Minibinder design against a bacterial pyridoxamine 5'-phosphate oxidase family protein

Target sequence: MKLSNYFDKVKGFGTLSTADSKGNVNASAISKPFVVDEGTVAFVMTNNLTHRNLRSNPRAAYFFIEKSEKYDGVRLHLTKIRESRDMAAIEEIRKKRYPIFSTKYSQASKYAVYFNVDKVLPLVAAGVLKRGVTQQ

Starting binder: HLTPEEEKKQKILFKVLMLEEEELKKVIKKALKKVKKGKVSEKVADALIMVIDYLFGVGQLPDPNDPDDESFLSYDEFLEFLAEADKAGILN

A model of the two together, with the target as the first chain:
Amino acid sequence: MKLSNYFDKVKGFGTLSTADSKGNVNASAISKPFVVDEGTVAFVMTNNLTHRNLRSNPRAAYFFIEKSEKYDGVRLHLTKIRESRDMAAIEEIRKKRYPIFSTKYSQASKYAVYFNVDKVLPLVAAGVLKRGVTQQ
Amino acid sequence: HLTPEEEKKQKILFKVLMLEEEELKKVIKKALKKVKKGKVSEKVADALIMVIDYLFGVGQLPDPNDPDDESFLSYDEFLEFLAEADKAGILN
Repeated sequence: MKLSNYFDKVKGFGTLSTADSKGNVNASAISKPFVVDEGTVAFVMTNNLTHRNLRSNPRAAYFFIEKSEKYDGVRLHLTKIRESRDMAAIEEIRKKRYPIFSTKYSQASKYAVYFNVDKVLPLVAAGVLKRGVTQQ
Repeated sequence: HLTPEEEKKQKILFKVLMLEEEELKKVIKKALKKVKKGKVSEKVADALIMVIDYLFGVGQLPDPNDPDDESFLSYDEFLEFLAEADKAGILN
């Protein structure tokens, strides 16, 4: 199973762990990523401590636990490669995930932050994920 | 320790986060109809849309402990408008 199929199909909860240049760590609640391709993911985030850490230290770890009766999920090791404030690009990501609700909902300043997927690990099981995801 | 009111608001947030995708979409449509009729604040719909954006990876929820947080609604506002949704029967 590919990462794109996995995150399109599976609901759950995640955290993104980051650190500043001195190694002071943070973990924030963040939902599942948008899969650009099997080596690249994006998170949409606001301007916050997670976003600030990524400016000085591009390394991150994403922990995802499935919303299910099973204890299962994935871990991603990530390196930031670029970001975009382009609202049109962010809305394209949103449109691919679900229909845009008609609202006057004014979005906070958002960034699409793009990462290389350095490694994919199972949450609990040792070894290879059966979802077609390459462990590195 | 949470006060009883804070605990109630936290339970409402958890209830919304645990909704299945199709149920959350129905809740948002109901909220938008009530906003159109002037029955609830438009920020009720905004709070629910923030939840679905978060669950689908196109947004984040407010973090009251993050000094850099620039979320559209503050954490307290976000919880207040979710509680308004519950009081209005939107989350049934």

In the starting model, the binder's third helix lay against the target's Tyr98, Phe101 and Tyr105, with its second helix also reaching Phe101 and its first touching Phe13. The loop after helix 3 ran past target Ile30, Val44 and Met45 to Asn47, Asn48 and Leu49. All structures and binding effects described here were computed, not measured. Each mutant was made from, and compared with, the best design up to that point, called the baseline.

1. D66Q changed a binder loop aspartate that hydrogen-bonded to the backbone of target Leu49. Computed binding stayed about level, and the swap was not kept. Gln66 packed on Leu49, while the binder's Asp69 took over the backbone bond and paired with target Arg52, which may have made up the difference.

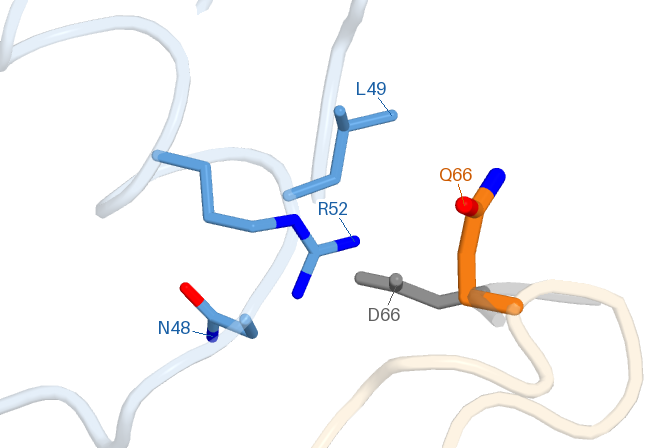
D66Q beside target Asn48, Leu49 and Arg52, with the old side chain gray, the new one orange and target residues blue. Each close-up shows one of several predicted models, with close polar atoms joined by dashes; the text goes by what most predictions agree on, which may be fewer bonds.

2. M18D, E20Y and D53W were made together. Binder Met18 in helix 1 had packed on target Phe13, and loop residue Glu20 had grazed target Lys11. Asp53 in helix 3 had formed salt bridges with the target's Arg94 and Lys110 and hydrogen bonds with its Tyr98 and Tyr105. The mutant was predicted to bind worse and was dropped. It could not be placed reliably, so the cause is uncertain, though tryptophan cannot supply aspartate's charge pairing.

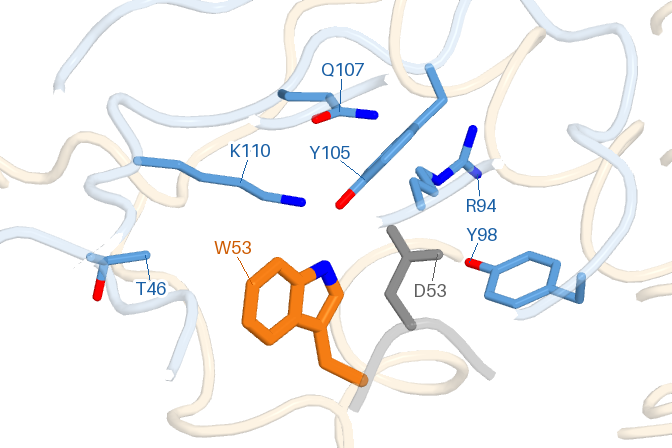
D53W, laid onto the baseline's pose, among target Arg94, Tyr98, Tyr105 and Lys110.

3. L32E put an acid in helix 2, where the binder's leucine packed on target Phe101. Predicted binding was essentially unchanged, and the baseline stood. Glu32 still lay against the ring, suggesting that this contact did not require leucine.

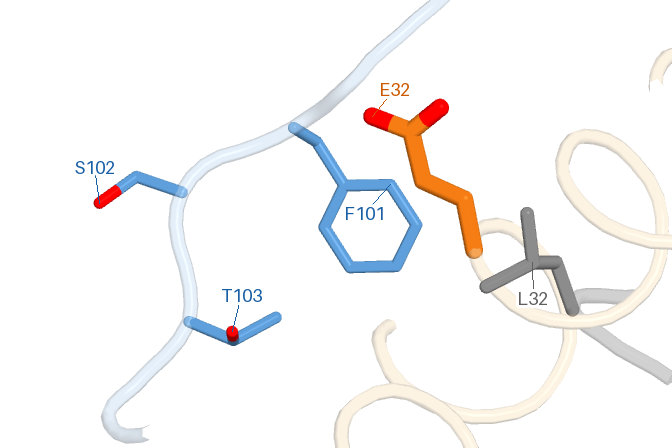
L32E next to target Phe101, Ser102 and Thr103.

4. L32K replaced the same leucine, against target Phe101, with a basic residue. Computed binding went up sharply, and this became the baseline. Lys32 hardly reached Phe101. Elsewhere, binder Glu21 gained a hydrogen bond to target Tyr98 and binder Leu55 met target Phe13, while binder Asp53 lost its bonds to target Tyr98 and Lys110. The benefit may have come from this resettling, as the lysine's own contacts do not explain it.

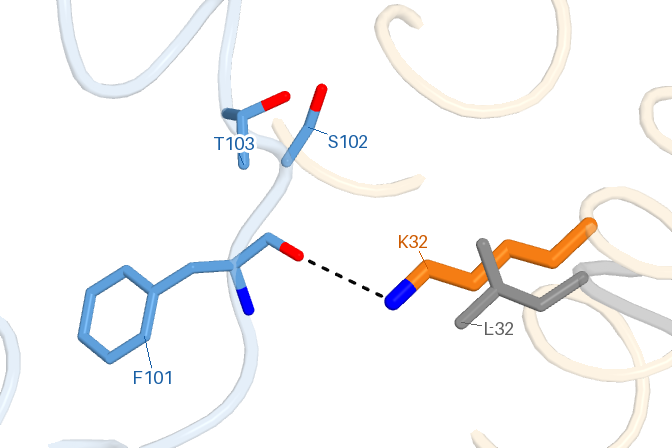
L32K near target Phe101, Ser102 and Thr103.

5. Q60E charged a binder loop glutamine that hydrogen-bonded to target Ser28, Asn48 and Thr50 and packed on Ile30. The mutant was expected to be a weaker binder and was set aside. The pose shifted, Glu60 bonded to target Thr46 instead, and binder Asp53 lost its salt bridge to target Arg94. Glutamate lacks the amide's hydrogen-bond donor, which may have unsettled the network in this design.

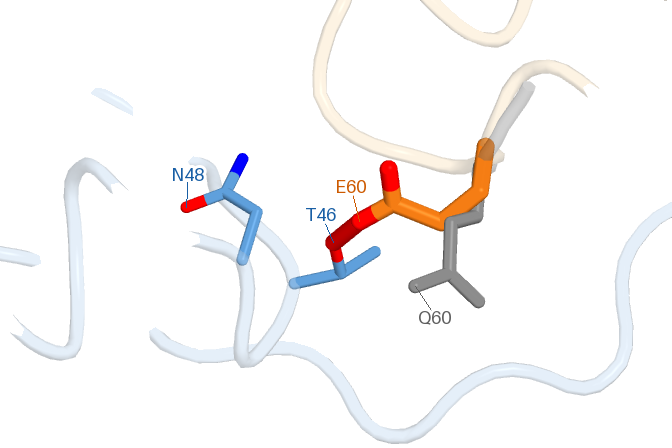
Q60E with target Thr46 and Asn48, the old binder laid onto the new pose.

6. D46F placed an aromatic ring in helix 3, where the binder's aspartate rested on target Tyr105. It was predicted to bind better and was carried forward. Phe46 packed on target Ser102 and Lys104, plausibly covering more surface, including the nonpolar stem of the lysine.

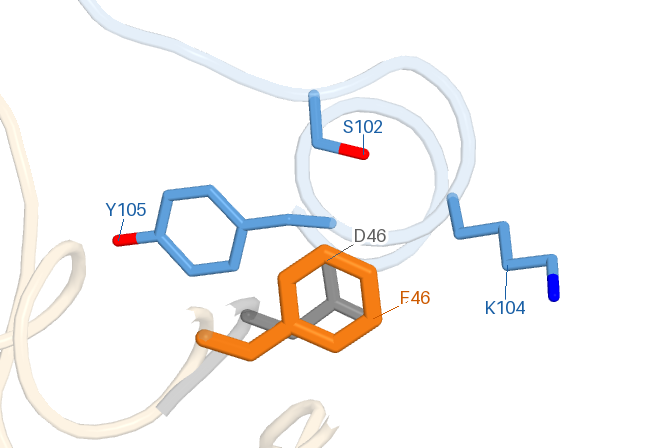
D46F beside target Ser102, Lys104 and Tyr105.

7. E21R, Q60L and E70D altered three polar binder residues. Glu21 in helix 2 had bonded to target Tyr98. In the loop, Gln60 had bonded to target Ser28, Asn48 and Thr50, and Glu70 to target Asn47. Computed binding fell steeply, and the swaps were discarded. No dependable pose emerged. Leucine cannot make side-chain hydrogen bonds, but its effect could not be separated from the other two.

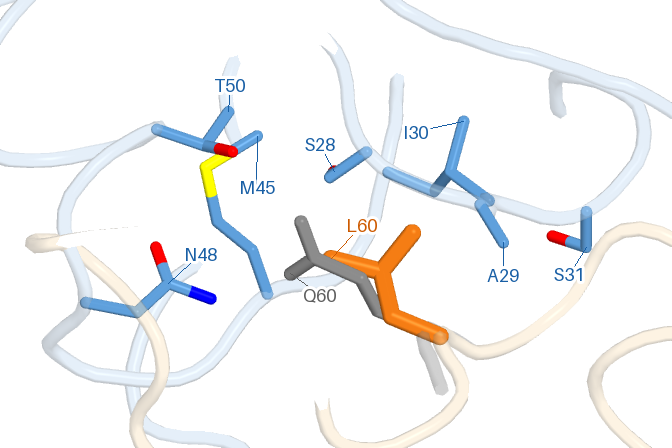
Q60L, laid onto the baseline's pose, near target Ser28, Ile30, Asn48 and Thr50.

8. I49M exchanged a helix 3 isoleucine, packed on target Tyr105, for a longer, unbranched residue. The mutant was far inferior by the computed score and was not kept. Met49 touched both Phe101 and Tyr105 of the target, but binder Phe46 lost target Ser102 and binder Phe72 lost target Lys104. The flexible chain may have disturbed its neighbours, though these changes seem small for so large a drop.

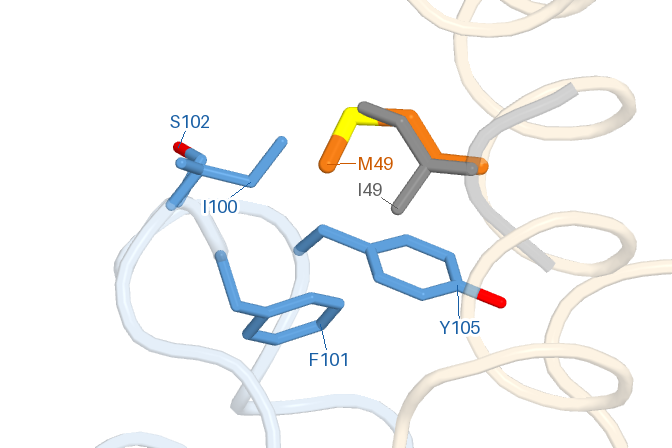
I49M among target Ile100, Phe101, Ser102 and Tyr105.

9. I52Y, Q60E, D68W and F72L came as a set. Binder Ile52 in helix 3 had packed on target Tyr98. In the loop, Gln60 had held its bonds to target Ser28, Asn48 and Thr50, Asp68 had brushed target Asn47 and Arg52, and Phe72 had packed on target Lys104, Tyr105 and Ala108. The mutant was expected to be a stronger binder and became the baseline. Tyr52 met target Phe101, and Trp68 spread over target Asn48, Leu49 and Arg52. Glu60 bonded to target Asn48 and the Thr46 backbone, while Leu72 made little contact. The added aromatic packing is a plausible cause, but no swap can be credited individually. Q60E had lowered predicted binding alone, so it was either outweighed or better accommodated here.

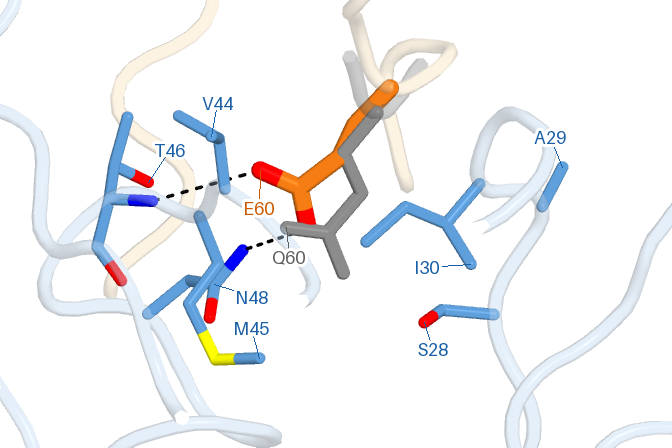
Q60E with target Ile30, Met45, Thr46 and Asn48.

10. M18E, V58Q and E70L were combined. Binder Met18 had packed on target Phe13 and Lys67. In the loop, Val58 had packed on target Val44 and Arg94, and Glu70 on target Thr46. Predicted binding went down, leaving the baseline in place. Glu18 kept only a backbone bond to Lys67, Gln58 bonded to the backbone of target Lys32 and Val44, and Leu70 stayed on Thr46. The new polar bonds may not have repaid the nonpolar packing lost at Phe13 and Val44.

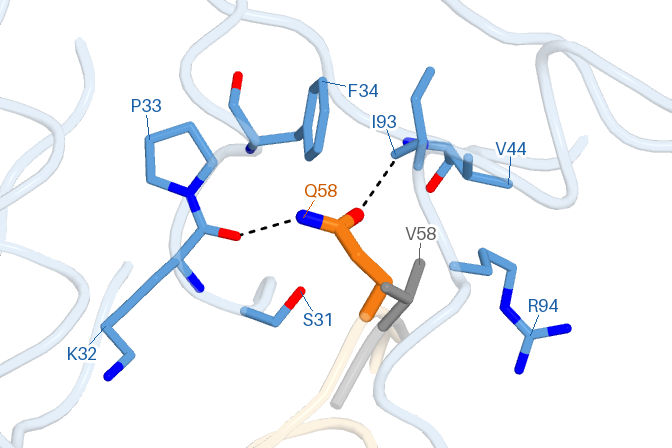
V58Q among target Lys32, Val44, Ile93 and Arg94.

11. F46D, Y52E, E60S and F72L's reversal, L72F, were tried together. Binder Phe46 had packed on target Tyr105 and binder Tyr52 on target Phe101. Glu60 had contacted target Ile30, Met45, Thr46 and Asn48, and Leu72 had just reached target Tyr105. This mutant was predicted to bind worse and was dropped. Asp46 paired with target Lys104, Glu52 bonded to target Tyr98, and Phe72 packed on Lys104 and Tyr105. However, the short Ser60 kept only Ile30, and binder positions 28 and 52 both left Phe101. Those losses may have outweighed the gains.

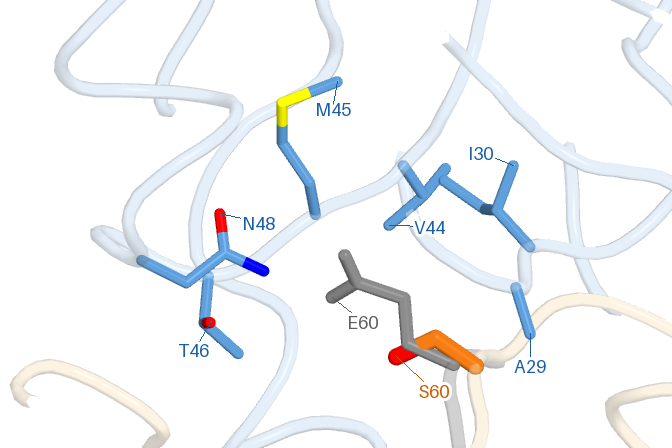
E60S near target Ile30, Met45, Thr46 and Asn48.

12. G57E added a side chain just after helix 3, where the binder's glycine lightly touched target Ser31 and Tyr98. Computed binding dropped heavily, and glycine was retained. Glu57 made a salt bridge with target Arg97, but the pose moved, and binder Met18, Ile28 and Ile49 lost their packing on target Lys67, Phe101 and Tyr105, respectively. The turn probably needed glycine's small size or backbone freedom.

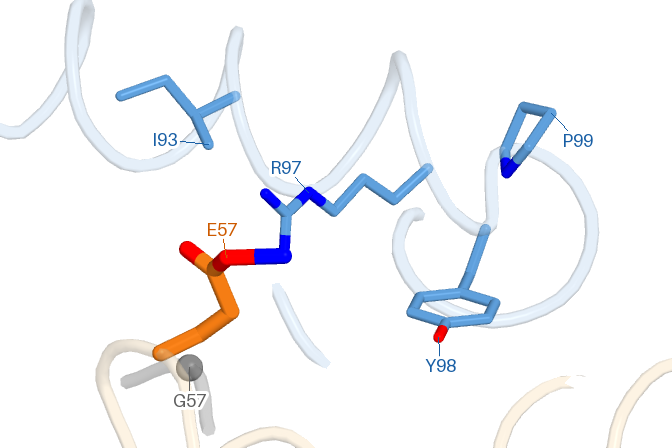
G57E beside target Ile93, Arg97 and Tyr98.

13. K25W, F46D and L55V changed helices 2 and 3. Binder Lys25, Phe46 and Leu55 had packed on target Phe101, Tyr105 and Phe13, respectively. Computed binding rose, and the mutant became the baseline. Trp25 covered target Ile100 as well as Phe101, binder Asp46 and Glu42 both paired with target Lys104, and Val55 stayed on Phe13. Broader nonpolar cover and complementary charge could each have helped. F46D undid an earlier gain and also appeared in mutant 11, so its own contribution is unclear.

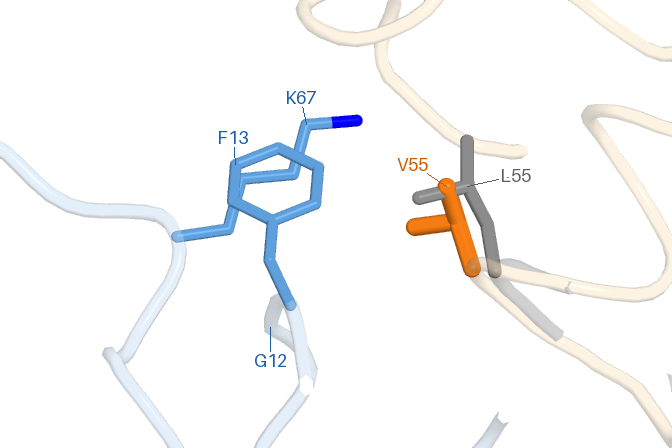
L55V next to target Gly12, Phe13 and Lys67.

14. V55T, D63A and L72M were introduced at once. Binder Val55 had packed on target Phe13. In the loop, Asp63 had skimmed target Asn26 and Ala27, and Leu72 had no consistent partner. The mutant was expected to be a much weaker binder and was discarded. Thr55 scarcely touched Phe13, Ala63 had no stable contact, and Met72 reached target Ala108. A hydroxyl facing the Phe13 ring is one plausible cause, although it was not tested alone.

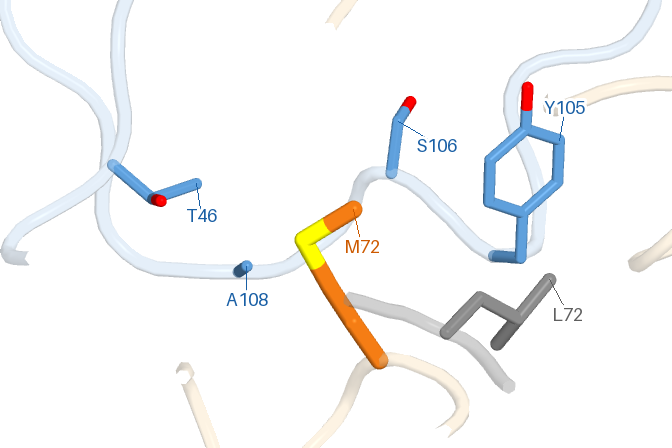
L72M near target Thr46, Tyr105, Ser106 and Ala108.

15. Y54M removed a helix 3 tyrosine that packed on target Phe13, Ala29 and Ile30 and hydrogen-bonded to the Gly14 backbone. It was predicted to bind far worse and was not kept. Met54 held Ala29 and Ile30 but lost Phe13 and the hydrogen bond, and binder Leu17 and Met18 also came off Phe13. The ring and hydroxyl apparently anchored this whole cluster.

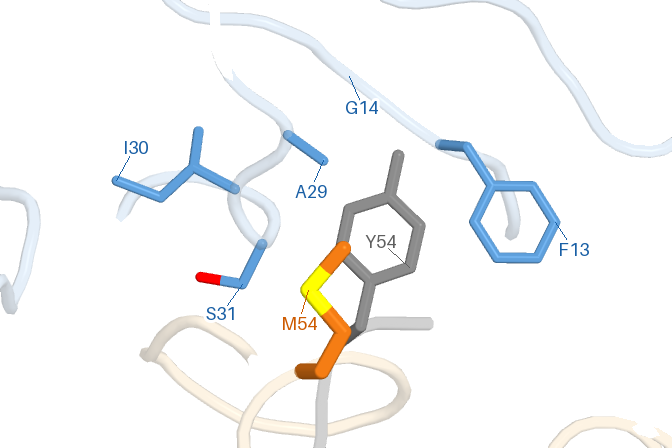
Y54M among target Phe13, Gly14, Ala29 and Ile30.

16. L72I changed the branching of a binder loop residue with no regular target contact. Computed binding barely moved, so the baseline remained. Ile72 packed on target Lys104, while binder Asp53 and Val58 lost packing on target Tyr98. This position seemed to be peripheral.

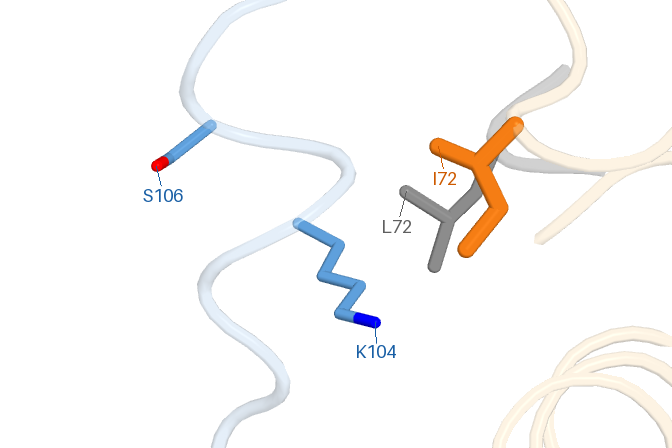
L72I beside target Lys104 and Ser106.

17. V58L enlarged a binder loop valine that packed on target Val44, Arg94, Arg97 and Tyr98 and bonded to Tyr98 through its backbone. The mutant was inferior by the computed score and was set aside. Leu58 touched only target Ile93 and Arg94. Like glutamine earlier, it lost the packing on Val44, suggesting a recess that suited a short side chain.

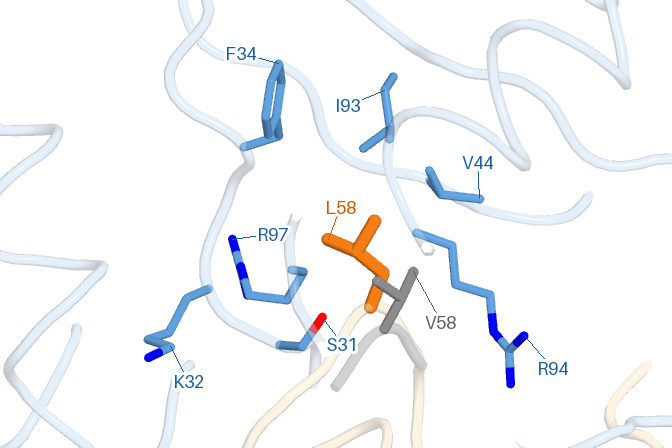
V58L among target Val44, Ile93, Arg94 and Arg97.

18. E21K, Y54K and F56L were made together. Binder Glu21 had grazed target Lys11, and Phe56 in helix 3 had packed on it. Tyr54 had sat against target Phe13, Gly14, Ala29 and Ile30. Predicted binding went down greatly, and the swaps were dropped. The complex could not be modelled with confidence. Losing Tyr54 may have been enough, given mutant 15, and two new lysines could also have been repelled by target Lys11.

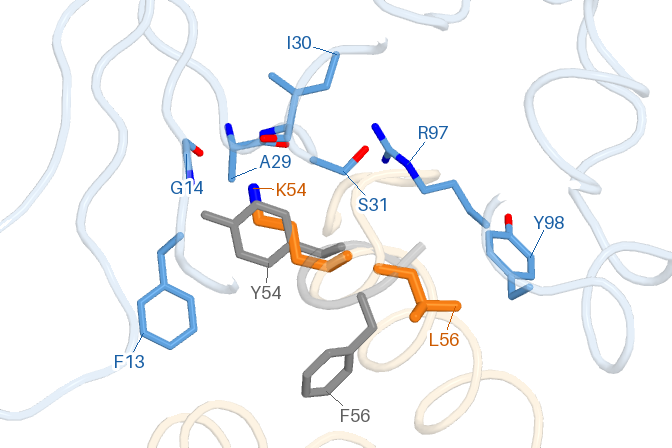
Y54K and F56L, laid onto the baseline's pose, near target Phe13, Ala29, Ile30 and Tyr98.

19. D53G, V55F, F56A and E70R changed three helix 3 residues and one in the loop. Binder Asp53, Val55, Phe56 and Glu70 had packed on target Tyr98, Phe13, Lys11 and Thr46, respectively. The mutant was expected to be a far weaker binder and was not adopted. Gly53 lost steady contact, Phe55 lay on target Phe13 and Lys67, Ala56 met Tyr98, and Arg70 hardly touched the target. Binder Tyr54 came off Phe13, and binder Gly57 lost its backbone bond to target Ser31. The bulky Phe55 may have crowded the tyrosine, or glycine may have loosened the helix.

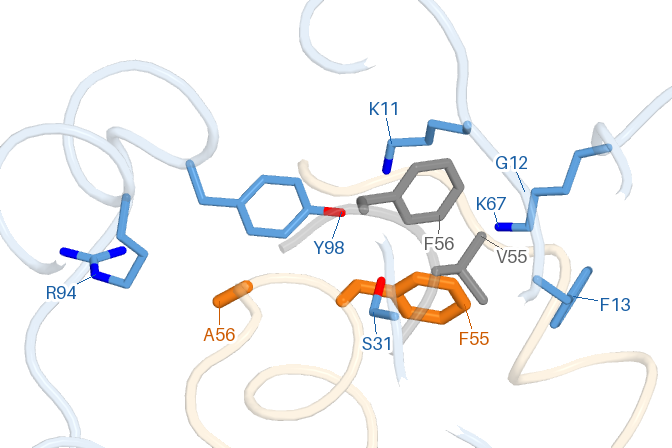
V55F and F56A with target Lys11, Phe13, Lys67 and Tyr98.

The best design overall was mutant 13, predicted to bind far better than the start, with a confidently modelled interface. It carried K25W, L32K, I52Y, L55V, Q60E, D68W and F72L, with position 46 back at aspartate.

Final binder: HLTPEEEKKQKILFKVLMLEEEELWKVIKKAKKKVKKGKVSEKVADALIMVYDYVFGVGELPDPNDPWDESLLSYDEFLEFLAEADKAGILN

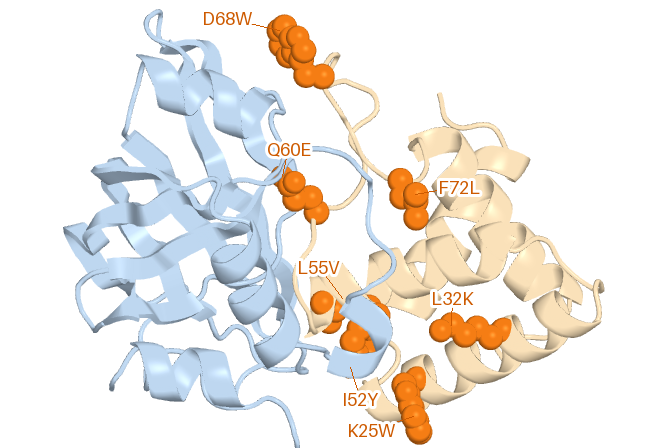
The final complex, with the target pale blue, the binder pale orange and side chains that differ from the start as orange spheres.

The predictions favored a binder anchored by the end of helix 3 and the following turn. That meant Tyr54 against target Phe13, Gly14, Ala29 and Ile30, glycine at 57, and a compact valine at 58 between target Val44 and Tyr98. Single swaps also supported isoleucine at 49 and lysine at 32, though contacts explained these poorly.

Evidence from combined swaps, which is less certain, favored nonpolar residues at binder positions 18 and 55 against target Phe13, aromatics at 25 and 52 against target Phe101, and tryptophan at 68 over target Leu49 and Arg52. Position 60 suited a polar side chain long enough to reach target Asn48. Near target Lys104, position 46 could use either a ring or an acid, depending on context, and positions 66 and 72 tolerated conservative swaps. The predictions argued against replacing Tyr54, enlarging residue 57 or 58, putting polar groups against target Phe13, or gaining a salt bridge at the cost of the surrounding packing.